# Nanobody designs against a ketosteroid isomerase family protein

The target was a ketosteroid isomerase family protein from an unclassified Pseudomonas.

Target sequence: MMINLQSLILPFIRSFYGEVICSPKRLAGLYCEGSVYYAAGNALKGTPEIVQGLEWRSQMTHQIHSSNILPYGDALLVVVIGELIGADTGARQCFYETFVIVQQSEGRVNVSCQSFLVGGDKLL

Starting nanobody, numbered sequentially along the chain: EVKLVESGGGLVQPGGSLRLSCAASGSISSYFAIGWYRQTPGKQRDLVADIYSDGIIDYGDSVKGRFTISRDNTKNTVYLQMNSLKPEDTAVYYCYGLEADFRIYWGQGTQVTVSS

A model of the two together, with the target as the first chain:
Amino acid sequence: MMINLQSLILPFIRSFYGEVICSPKRLAGLYCEGSVYYAAGNALKGTPEIVQGLEWRSQMTHQIHSSNILPYGDALLVVVIGELIGADTGARQCFYETFVIVQQSEGRVNVSCQSFLVGGDKLL
Amino acid sequence: EVKLVESGGGLVQPGGSLRLSCAASGSISSYFAIGWYRQTPGKQRDLVADIYSDGIIDYGDSVKGRFTISRDNTKNTVYLQMNSLKPEDTAVYYCYGLEADFRIYWGQGTQVTVSS
């Protein structure tokens, strides 16, 4: 039975942000060899690099403010806007994160592309 | 491999109560999210309630205050206590799980009918 990806995207988003704070290694199943994660001017490719590149985010609280979900071909484009909050300092920075999400056979959900922007450069 | 099996559906009068169970074949403590959606004919599945791995619970607006979701990790079972049932709650109730490999699993559904 085909899953309705759009109706389940909110649990996906919440699960991503819950796990990135607690256990970034548990996010490995989200990625594949062709996945790309763009952060801090770097492109990380493939599951091991991406998961390692997510590890620093476990030091931050992520507060979600809004999201948009845009169907695009066989994929969903998900845009999330929120704040990073430093656990030690309480310092706040806006973040802007985009996921290109594809549905694989048998209900598997993958991120093919992901972009994470922090701070004032979100306006560029 | 992973199977979710619902039980506890049936016919009940308005104002009555039912308790649904969802038994998982694997450990539910590894799920990113697990919970319940419901579907009436011709409509999309709507969220009823779910529990996330961080312990946060979310409810659909129409069931807040009347339904309670809970889980028992030792029995690998998720429960939905449904009180003050209304005819509008008539639907097929599906258990779902988003497991650690980011696969979405659905149960086969259990019918709940609220009618005089």
């Amino acid at each position: 039975m085909m899953i309705n990806l759009q109706s389940l995207i909110l649990p996906f988003i919440r699960s991503f942000y819950g796990e990135v704070i607690c256990s970034p290694k548990r996010l490995a199943g989200l990625y594949c060899e062709g996945s790309v994660y763009y952060a801090a001017g770097n492109a990380l490719k493939g599951t091991p690099e991406i998961v390692q590149g997510l590890e620093w985010r476990s030091q931050m609280t992520h507060q979600i403010h809004s999201s948009n979900i845009l169907p695009y071909g066989d994929a969903l484009l998900v845009v999330v806007i929120g704040e990073l909050i430093g656990a030690d300092t309480g310092a706040r920075q806006c973040f802007y994160e985009t996921f290109v999400i594809v549905q694989q056979s048998e209900g598997r959900v993958n991120v093919s592309c992901q972009s994470f922007l922090v701070g004032g450069d979100k306006l560029l | 491999e992973v199977k979710l099996v619902e039980s506890g559906g049936g016919l009940v009068q308005p104002g009555g109560s039912l308790r649904l169970s969802c038994a998982a074949s694997g450990s539910i403590s590894s799920y990113f999210a697990i919970g319940w959606y419901r579907q009436t004919p011709g409509k999309q599945r709507d969220l009823v309630a779910d529990i996330y791995s961080d312990g946060i619970i979310d409810y659909g607006d129409s069931v807040k205050g009347r339904f309670t979701i809970s889980r028992d990790n030792t029995k690998n079972t998720v429960y939905l206590q449904m009180n003050s049932l209304k005819p509008e709650d008539t639907a097929v109730y599906y258990c779902y799980g988003l497991e650690a490999d980011f696969r979405i699993y659905w149960g086969q559904g259990t019918q709940v009918t609220v009618s005089s």

All structures and outcomes here were predicted computationally, and none was verified by experiment.

## L98Y

The first swap replaced Leu98, in the nanobody's CDR3, with tyrosine. The starting design had no reliable placement on the target, so the leucine had no contacts to speak of. This design ranked lower, and the starting sequence was kept. The tyrosine version could not be placed reliably either, leaving no structural explanation for the drop.

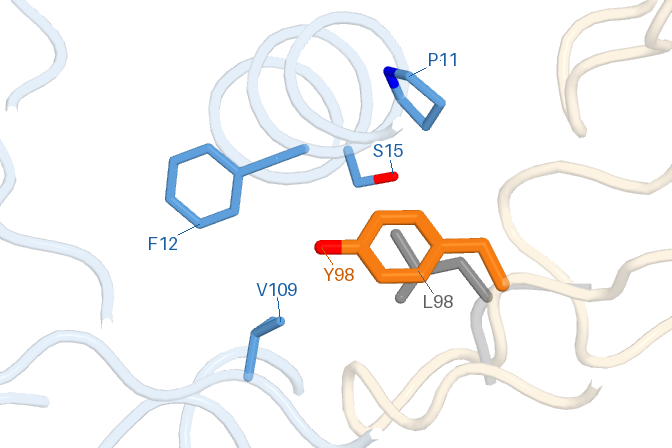
L98Y near target Pro11, Phe12, Ser15 and Val109, with the old side chain in gray, the new one in orange and target residues in blue. Each close-up shows one of several predicted models, with close polar atoms joined by dashes; the text follows the consensus of the predictions, so the two can differ.

## F102W

Further along CDR3, Phe102, likewise without dependable contacts, became tryptophan. Predicted affinity rose sharply, making this the best design so far.

The nanobody now had a well-defined position. Trp102 lay against the target's helical residues Phe12, Ser15, Leu27, Gly29 and Leu30 and hydrogen-bonded to the backbone of Arg26, while its main chain paired with that of target Val109. The indole probably suited this largely nonpolar site because it combines a broad ring surface with an NH donor, which phenylalanine lacks.

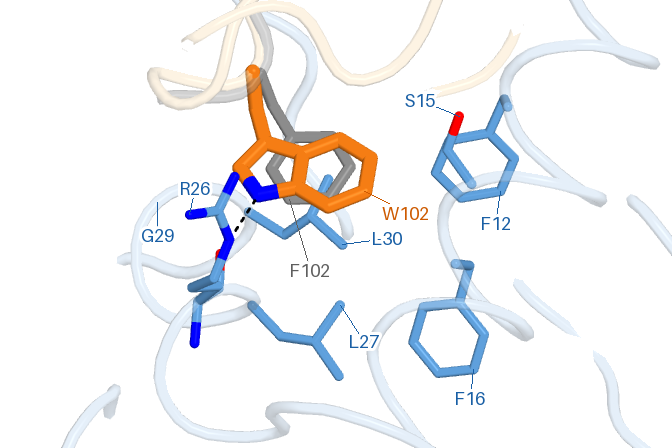
F102W among target Phe12, Ser15, Phe16, Arg26, Leu27, Gly29 and Leu30.

## W102Y

Tyrosine then replaced Trp102, with its helical contacts and its bonds to the target backbone at Arg26 and Val109. The result was a far poorer predicted binder, and tryptophan stayed. The complex again became uncertain, suggesting that a single ring with a hydroxyl could not anchor the loop as the indole had.

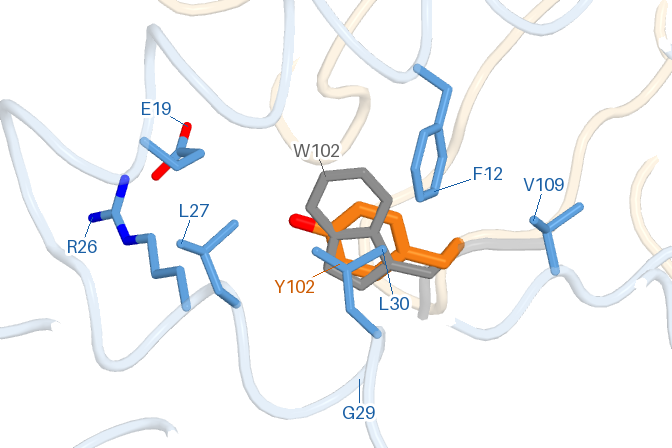
W102Y with target Phe12, Glu19, Arg26, Leu27, Gly29, Leu30 and Val109.

## I104D

Ile104 in CDR3 rested on target Leu8 and Val109 and made a main-chain hydrogen bond with Gly107. With aspartate there, predicted affinity fell steeply, and the swap was discarded.

Asp104 hydrogen-bonded to the target's Gln103 but kept none of the isoleucine's contacts. The nanobody's Tyr37 and Tyr96 also came off target Leu8, and its Trp106 off Asn4. A carboxylate is costly to bury among nonpolar groups, which probably unsettled the whole patch.

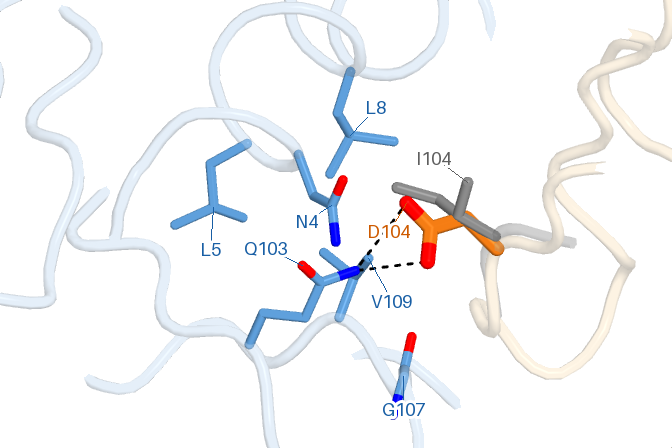
I104D with target Asn4, Leu5, Leu8, Gln103, Gly107 and Val109.

## A33T

In CDR1, Ala33, which only grazed target Pro11 and Ser15, was changed to threonine. The design was inferior by the score, so alanine remained. Thr33 sat more firmly on Pro11, and the nanobody's Arg45 reached target Asn4. These added contacts did not account for the decline.

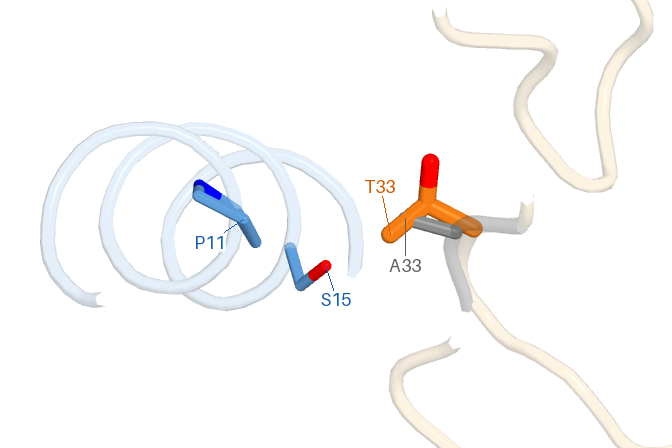
A33T beside target Pro11 and Ser15.

## A100G

Ala100 in CDR3, in marginal contact with target Arg26, was trimmed to glycine. Predicted affinity was essentially unchanged, and the swap was not adopted. Gly100 still brushed Arg26, and the nanobody's Tyr96 picked up target Pro11. The methyl group apparently contributed little.

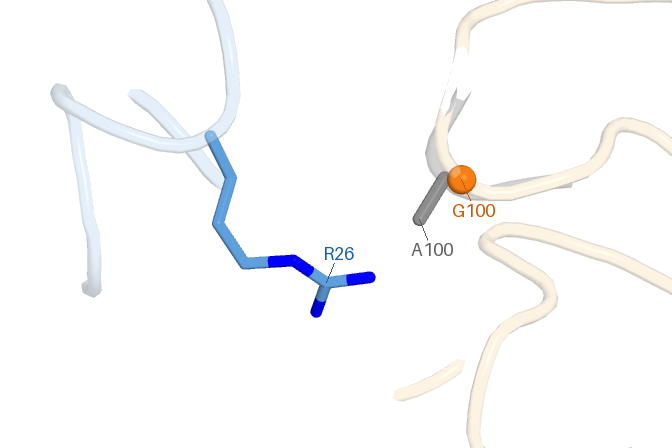
A100G beside target Arg26.

## I104F

Phenylalanine was next to replace Ile104, the residue that lay on target Leu8 and Val109 and bonded to the Gly107 backbone. This design was predicted to bind more tightly and became the best design so far, carrying Trp102 and Phe104.

The ring preserved those interactions and extended to target Pro11. Elsewhere, the nanobody's Tyr96 gained Pro11 and Trp102 gained Phe16, although Trp106 lost target Asn4. Taken with the aspartate result, this suggested a hydrophobic site with more room than isoleucine could fill.

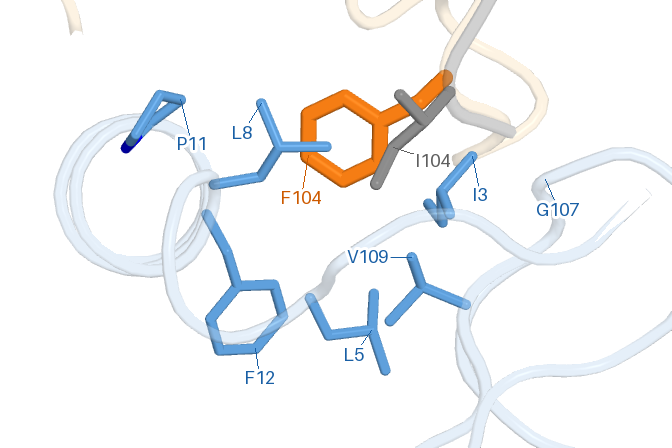
I104F among target Ile3, Leu5, Leu8, Pro11, Phe12, Gly107 and Val109.

## Y52H

Tyr52 in CDR2, which leaned on target Pro11 and Arg14, became histidine. The design ranked lower and was set aside. His52 touched the same two residues, but Trp102 lost its contact with target Phe16. The smaller, more polar ring may have supported the nanobody less well against the helix.

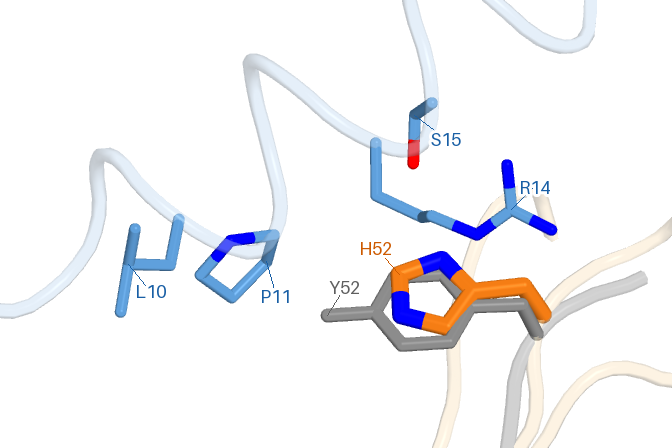
Y52H with target Leu10, Pro11, Arg14 and Ser15.

## R103E

The nanobody's Arg103, in CDR3, hydrogen-bonded to the backbone of target Glu106 and lay along Gly107 and Arg108, close to the latter's positive charge. Reversing its charge with glutamate gave a poorer predicted binder, and arginine was retained.

Glu103 still touched Gly107 and Arg108, but it formed no salt bridge, and the bond to Glu106 was gone. Trp102 also lost its main-chain pairing with target Val109, and Phe104 its packing there. Holding this stretch of CDR3 in register seemed to matter more than relieving charge repulsion.

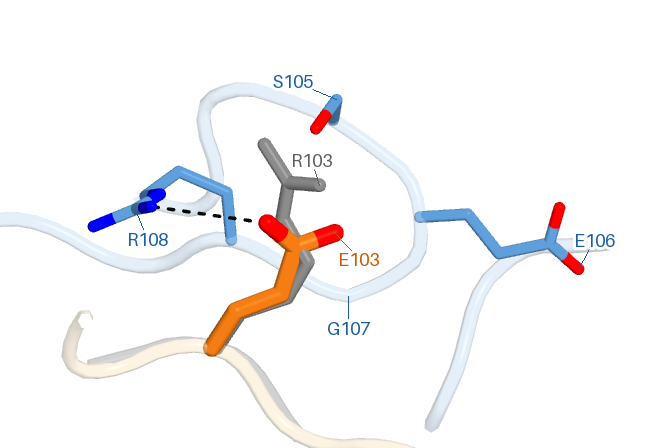
R103E alongside target Ser105, Glu106, Gly107 and Arg108.

## W102Y with Phe104 present

Tyrosine was tried again in place of Trp102, whose contacts now included target Phe16 as well as the other helical residues. Predicted affinity dropped a long way, and the best design so far stood.

This time the complex remained well defined. Tyr102 kept most of the packing and the pairing with target Val109, and it hydrogen-bonded to Ser15, but it lost Phe16 and the bond to the Arg26 backbone. A hydrogen bond to a different partner apparently could not replace the indole's fit.

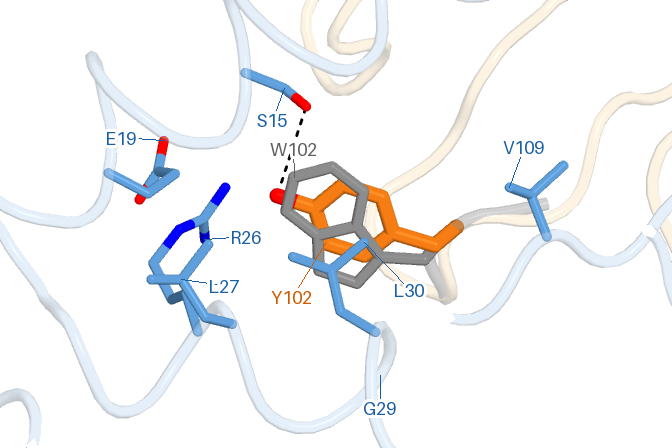
W102Y with target Ser15, Glu19, Arg26, Leu27, Gly29, Leu30 and Val109.

## L98F

In the now settled complex, the nanobody's Leu98 made only glancing contact with target Pro11, Phe12 and Ser15. A phenylalanine design ranked about level, so leucine stayed.

Phe98 pressed against all three and against Val109. Trp102 gained target Glu19, while the nanobody's Phe32 lost Arg26. Gains and losses may have cancelled, but as with the earlier tyrosine, an aromatic ring here brought no benefit.

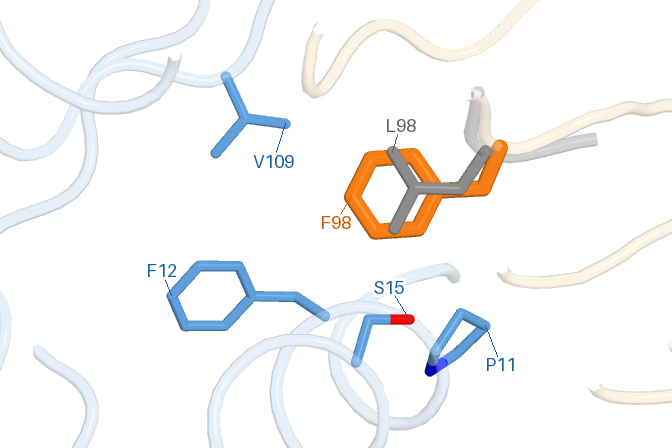
L98F with target Pro11, Phe12, Ser15 and Val109.

## Y31F

Tyr31 in CDR1 had no persistent contact with the target. Removing its hydroxyl left predicted affinity about where it was, and the swap was not kept. Phe31 did not engage the target either, consistent with a position outside the interface.

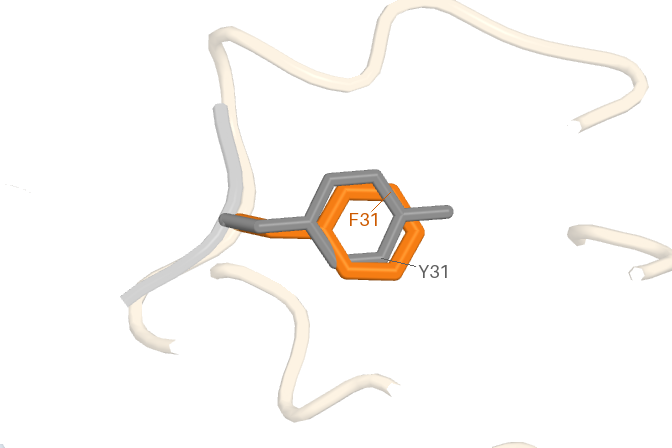
Y31F, with no target residue near enough to be drawn.

## I56D

Ile56 in CDR2, just within reach of target Arg14, was exchanged for aspartate. The design was neither superior nor inferior by the score, and isoleucine remained. Asp56 did form a salt bridge with Arg14. At the edge of an interface, such a pair may do little more than repay the cost of displacing water from both charges.

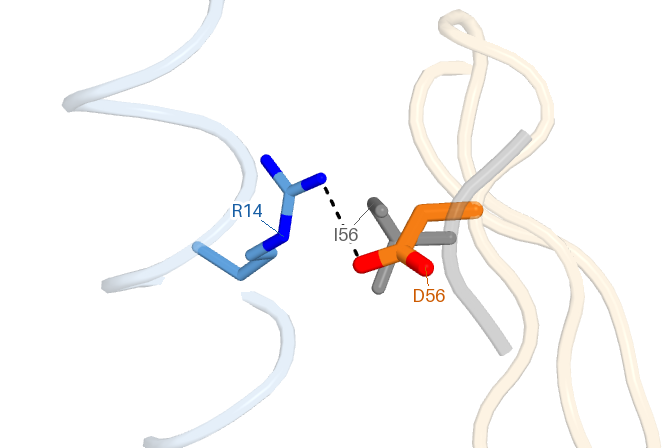
I56D beside target Arg14.

## W102F

Trp102, seated among the target's helical residues and bonded to the Arg26 backbone, was returned to the original phenylalanine. The design was predicted to bind far more weakly, so the reversion was dropped.

Phe102 held on to target Phe12, Leu27, Gly29, Leu30 and Val109, but lost Ser15, Phe16 and the Arg26 bond. A new bond from the backbone of the nanobody's Ser30 to Arg26 did not compensate. Both the indole's size and its donor were probably missed.

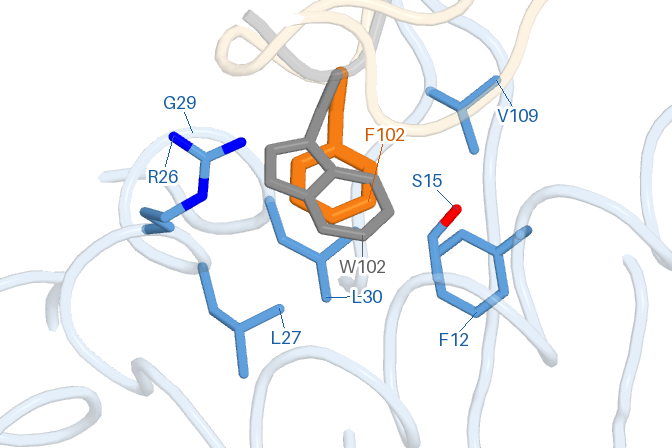
W102F with target Phe12, Ser15, Arg26, Leu27, Gly29, Leu30 and Val109.

## W102Q

Glutamine was then put in place of Trp102 and its network of packing and backbone bonds. This design ranked far lower, and tryptophan was again kept. No trustworthy complex emerged. Glutamine can donate a hydrogen bond, so a donor without the broad aromatic surface appeared insufficient.

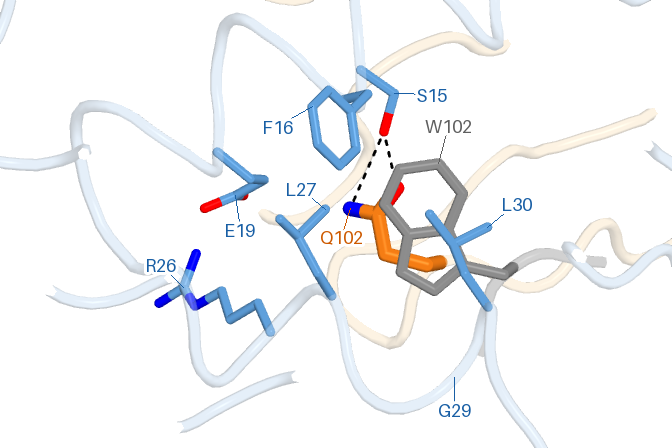
W102Q with target Ser15, Phe16, Glu19, Arg26, Leu27, Gly29 and Leu30.

## R103Y

The nanobody's Arg103, which bonded to the target's Glu106 backbone and lay along Gly107 and Arg108, was swapped for tyrosine. Predicted affinity fell, and arginine stayed.

Tyr103 preserved the packing but not the hydrogen bond. The backbone of the nanobody's Asp101 gained a bond to target Arg108, yet Trp102 and Phe104 lost their interactions with Val109, and Tyr37 came off Leu8. As with glutamate, CDR3 seemed to have slipped along the target strand.

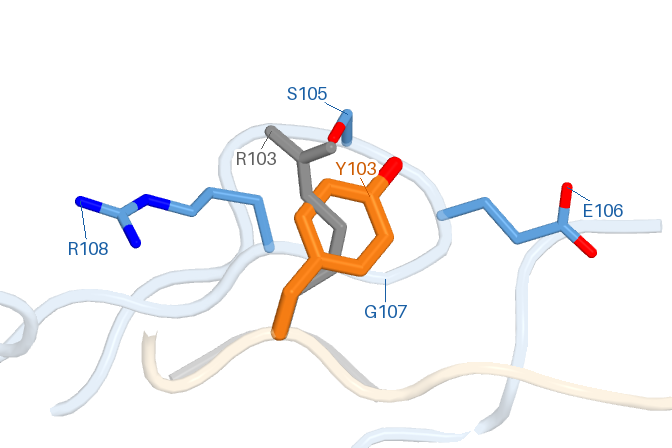
R103Y alongside target Ser105, Glu106, Gly107 and Arg108.

## R103W

Tryptophan was also tried in place of Arg103 and its contacts with target Glu106, Gly107 and Arg108. It made a poorer predicted binder and was not carried forward.

Trp103 touched only Arg108. The nanobody's Leu98 settled onto target Pro11, but Trp102 lost Phe12 and its pairing with Val109. All three replacements had thus given up both the Glu106 bond and the Val109 pairing, suggesting that arginine helped hold its neighbor in place.

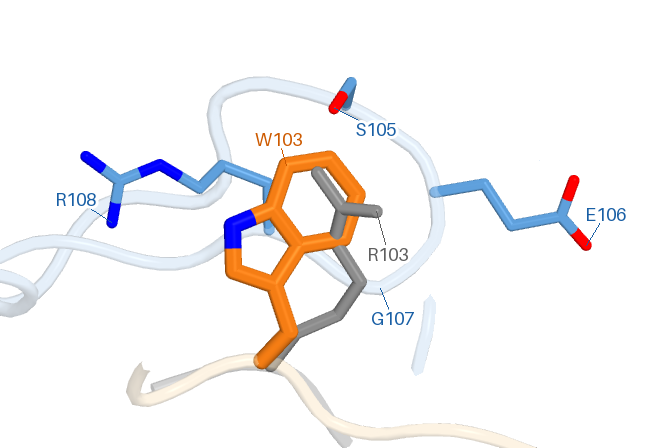
R103W alongside target Ser105, Glu106, Gly107 and Arg108.

## Y52D

Aspartate replaced Tyr52, the CDR2 ring resting on target Pro11 and Arg14. The design was inferior by the score, so tyrosine was retained.

Both Asp52 and the nanobody's Asp50 formed salt bridges with Arg14. However, this position no longer covered Pro11, and Trp102 lost target Phe16, as it had with histidine. The tyrosine's bulk was probably worth more than the added charge pairing.

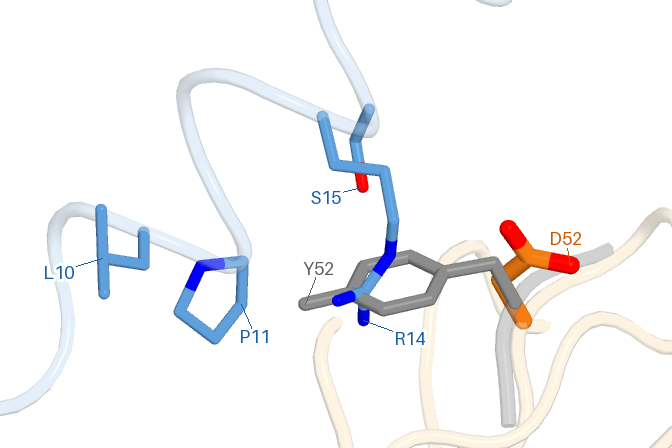
Y52D with target Leu10, Pro11, Arg14 and Ser15.

## F32L

Phe32 in CDR1, lying against target Ser15, Glu19 and Arg26, was changed to leucine. Predicted affinity rose, and this became the best design so far.

Leu32 itself touched only Glu19, but contacts appeared elsewhere. The nanobody's Ser53 hydrogen-bonded to target Glu19, the backbone of Asp101 bonded to Arg108, and Phe104 reached Leu5. The smaller side chain may have let the surrounding loops settle closer to the target.

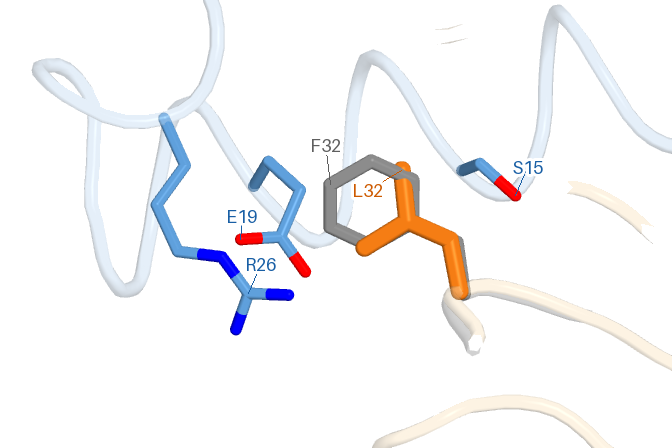
F32L with target Ser15, Glu19 and Arg26.

## The final design: F32L + F102W + I104F

The best design overall combined these three swaps. It ranked far higher than the starting nanobody and had a confidently predicted interface.

Final sequence: EVKLVESGGGLVQPGGSLRLSCAASGSISSYLAIGWYRQTPGKQRDLVADIYSDGIIDYGDSVKGRFTISRDNTKNTVYLQMNSLKPEDTAVYYCYGLEADWRFYWGQGTQVTVSS

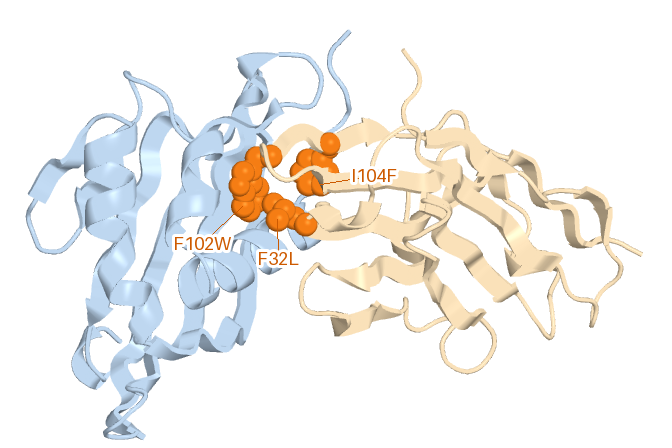
The whole final complex, with the target in pale blue, the nanobody in pale orange and the side chains that differ from the start as orange spheres.

## What this target wants from a binder

Above all, the predictions favored a particular run of three CDR3 residues. Position 102 needed tryptophan, covering target Phe12, Ser15, Phe16, Glu19, Leu27, Gly29 and Leu30 and bonding to the Arg26 backbone. Position 103 did best as arginine, bonded to the target's Glu106 backbone, despite the nearby Arg108. Position 104 favored a large hydrophobe, with phenylalanine spanning target Leu5, Leu8, Pro11, Phe12 and Val109. Main-chain bonds to target Gly107 and Val109 held this segment in register.

Around that core, the predictions favored tyrosine at 52, against target Pro11 and Arg14, leucine over phenylalanine at 32, and alanine over threonine at 33. The nanobody's Tyr37, Tyr96 and Trp106 gathered around target Leu8, while Ser53 and Asp54 paired with target Glu19 and Arg14, respectively, though none of these was varied.

The predictions argued against smaller side chains at 102, a carboxylate at 104, and giving up Arg103 or Tyr52. The swaps tried at 31, 56, 98 and 100 offered no gain. Extra salt bridges to target Arg14 did not raise predicted affinity, so the more promising course was to fill the nonpolar sites while preserving the hydrogen bonds to the target's backbone.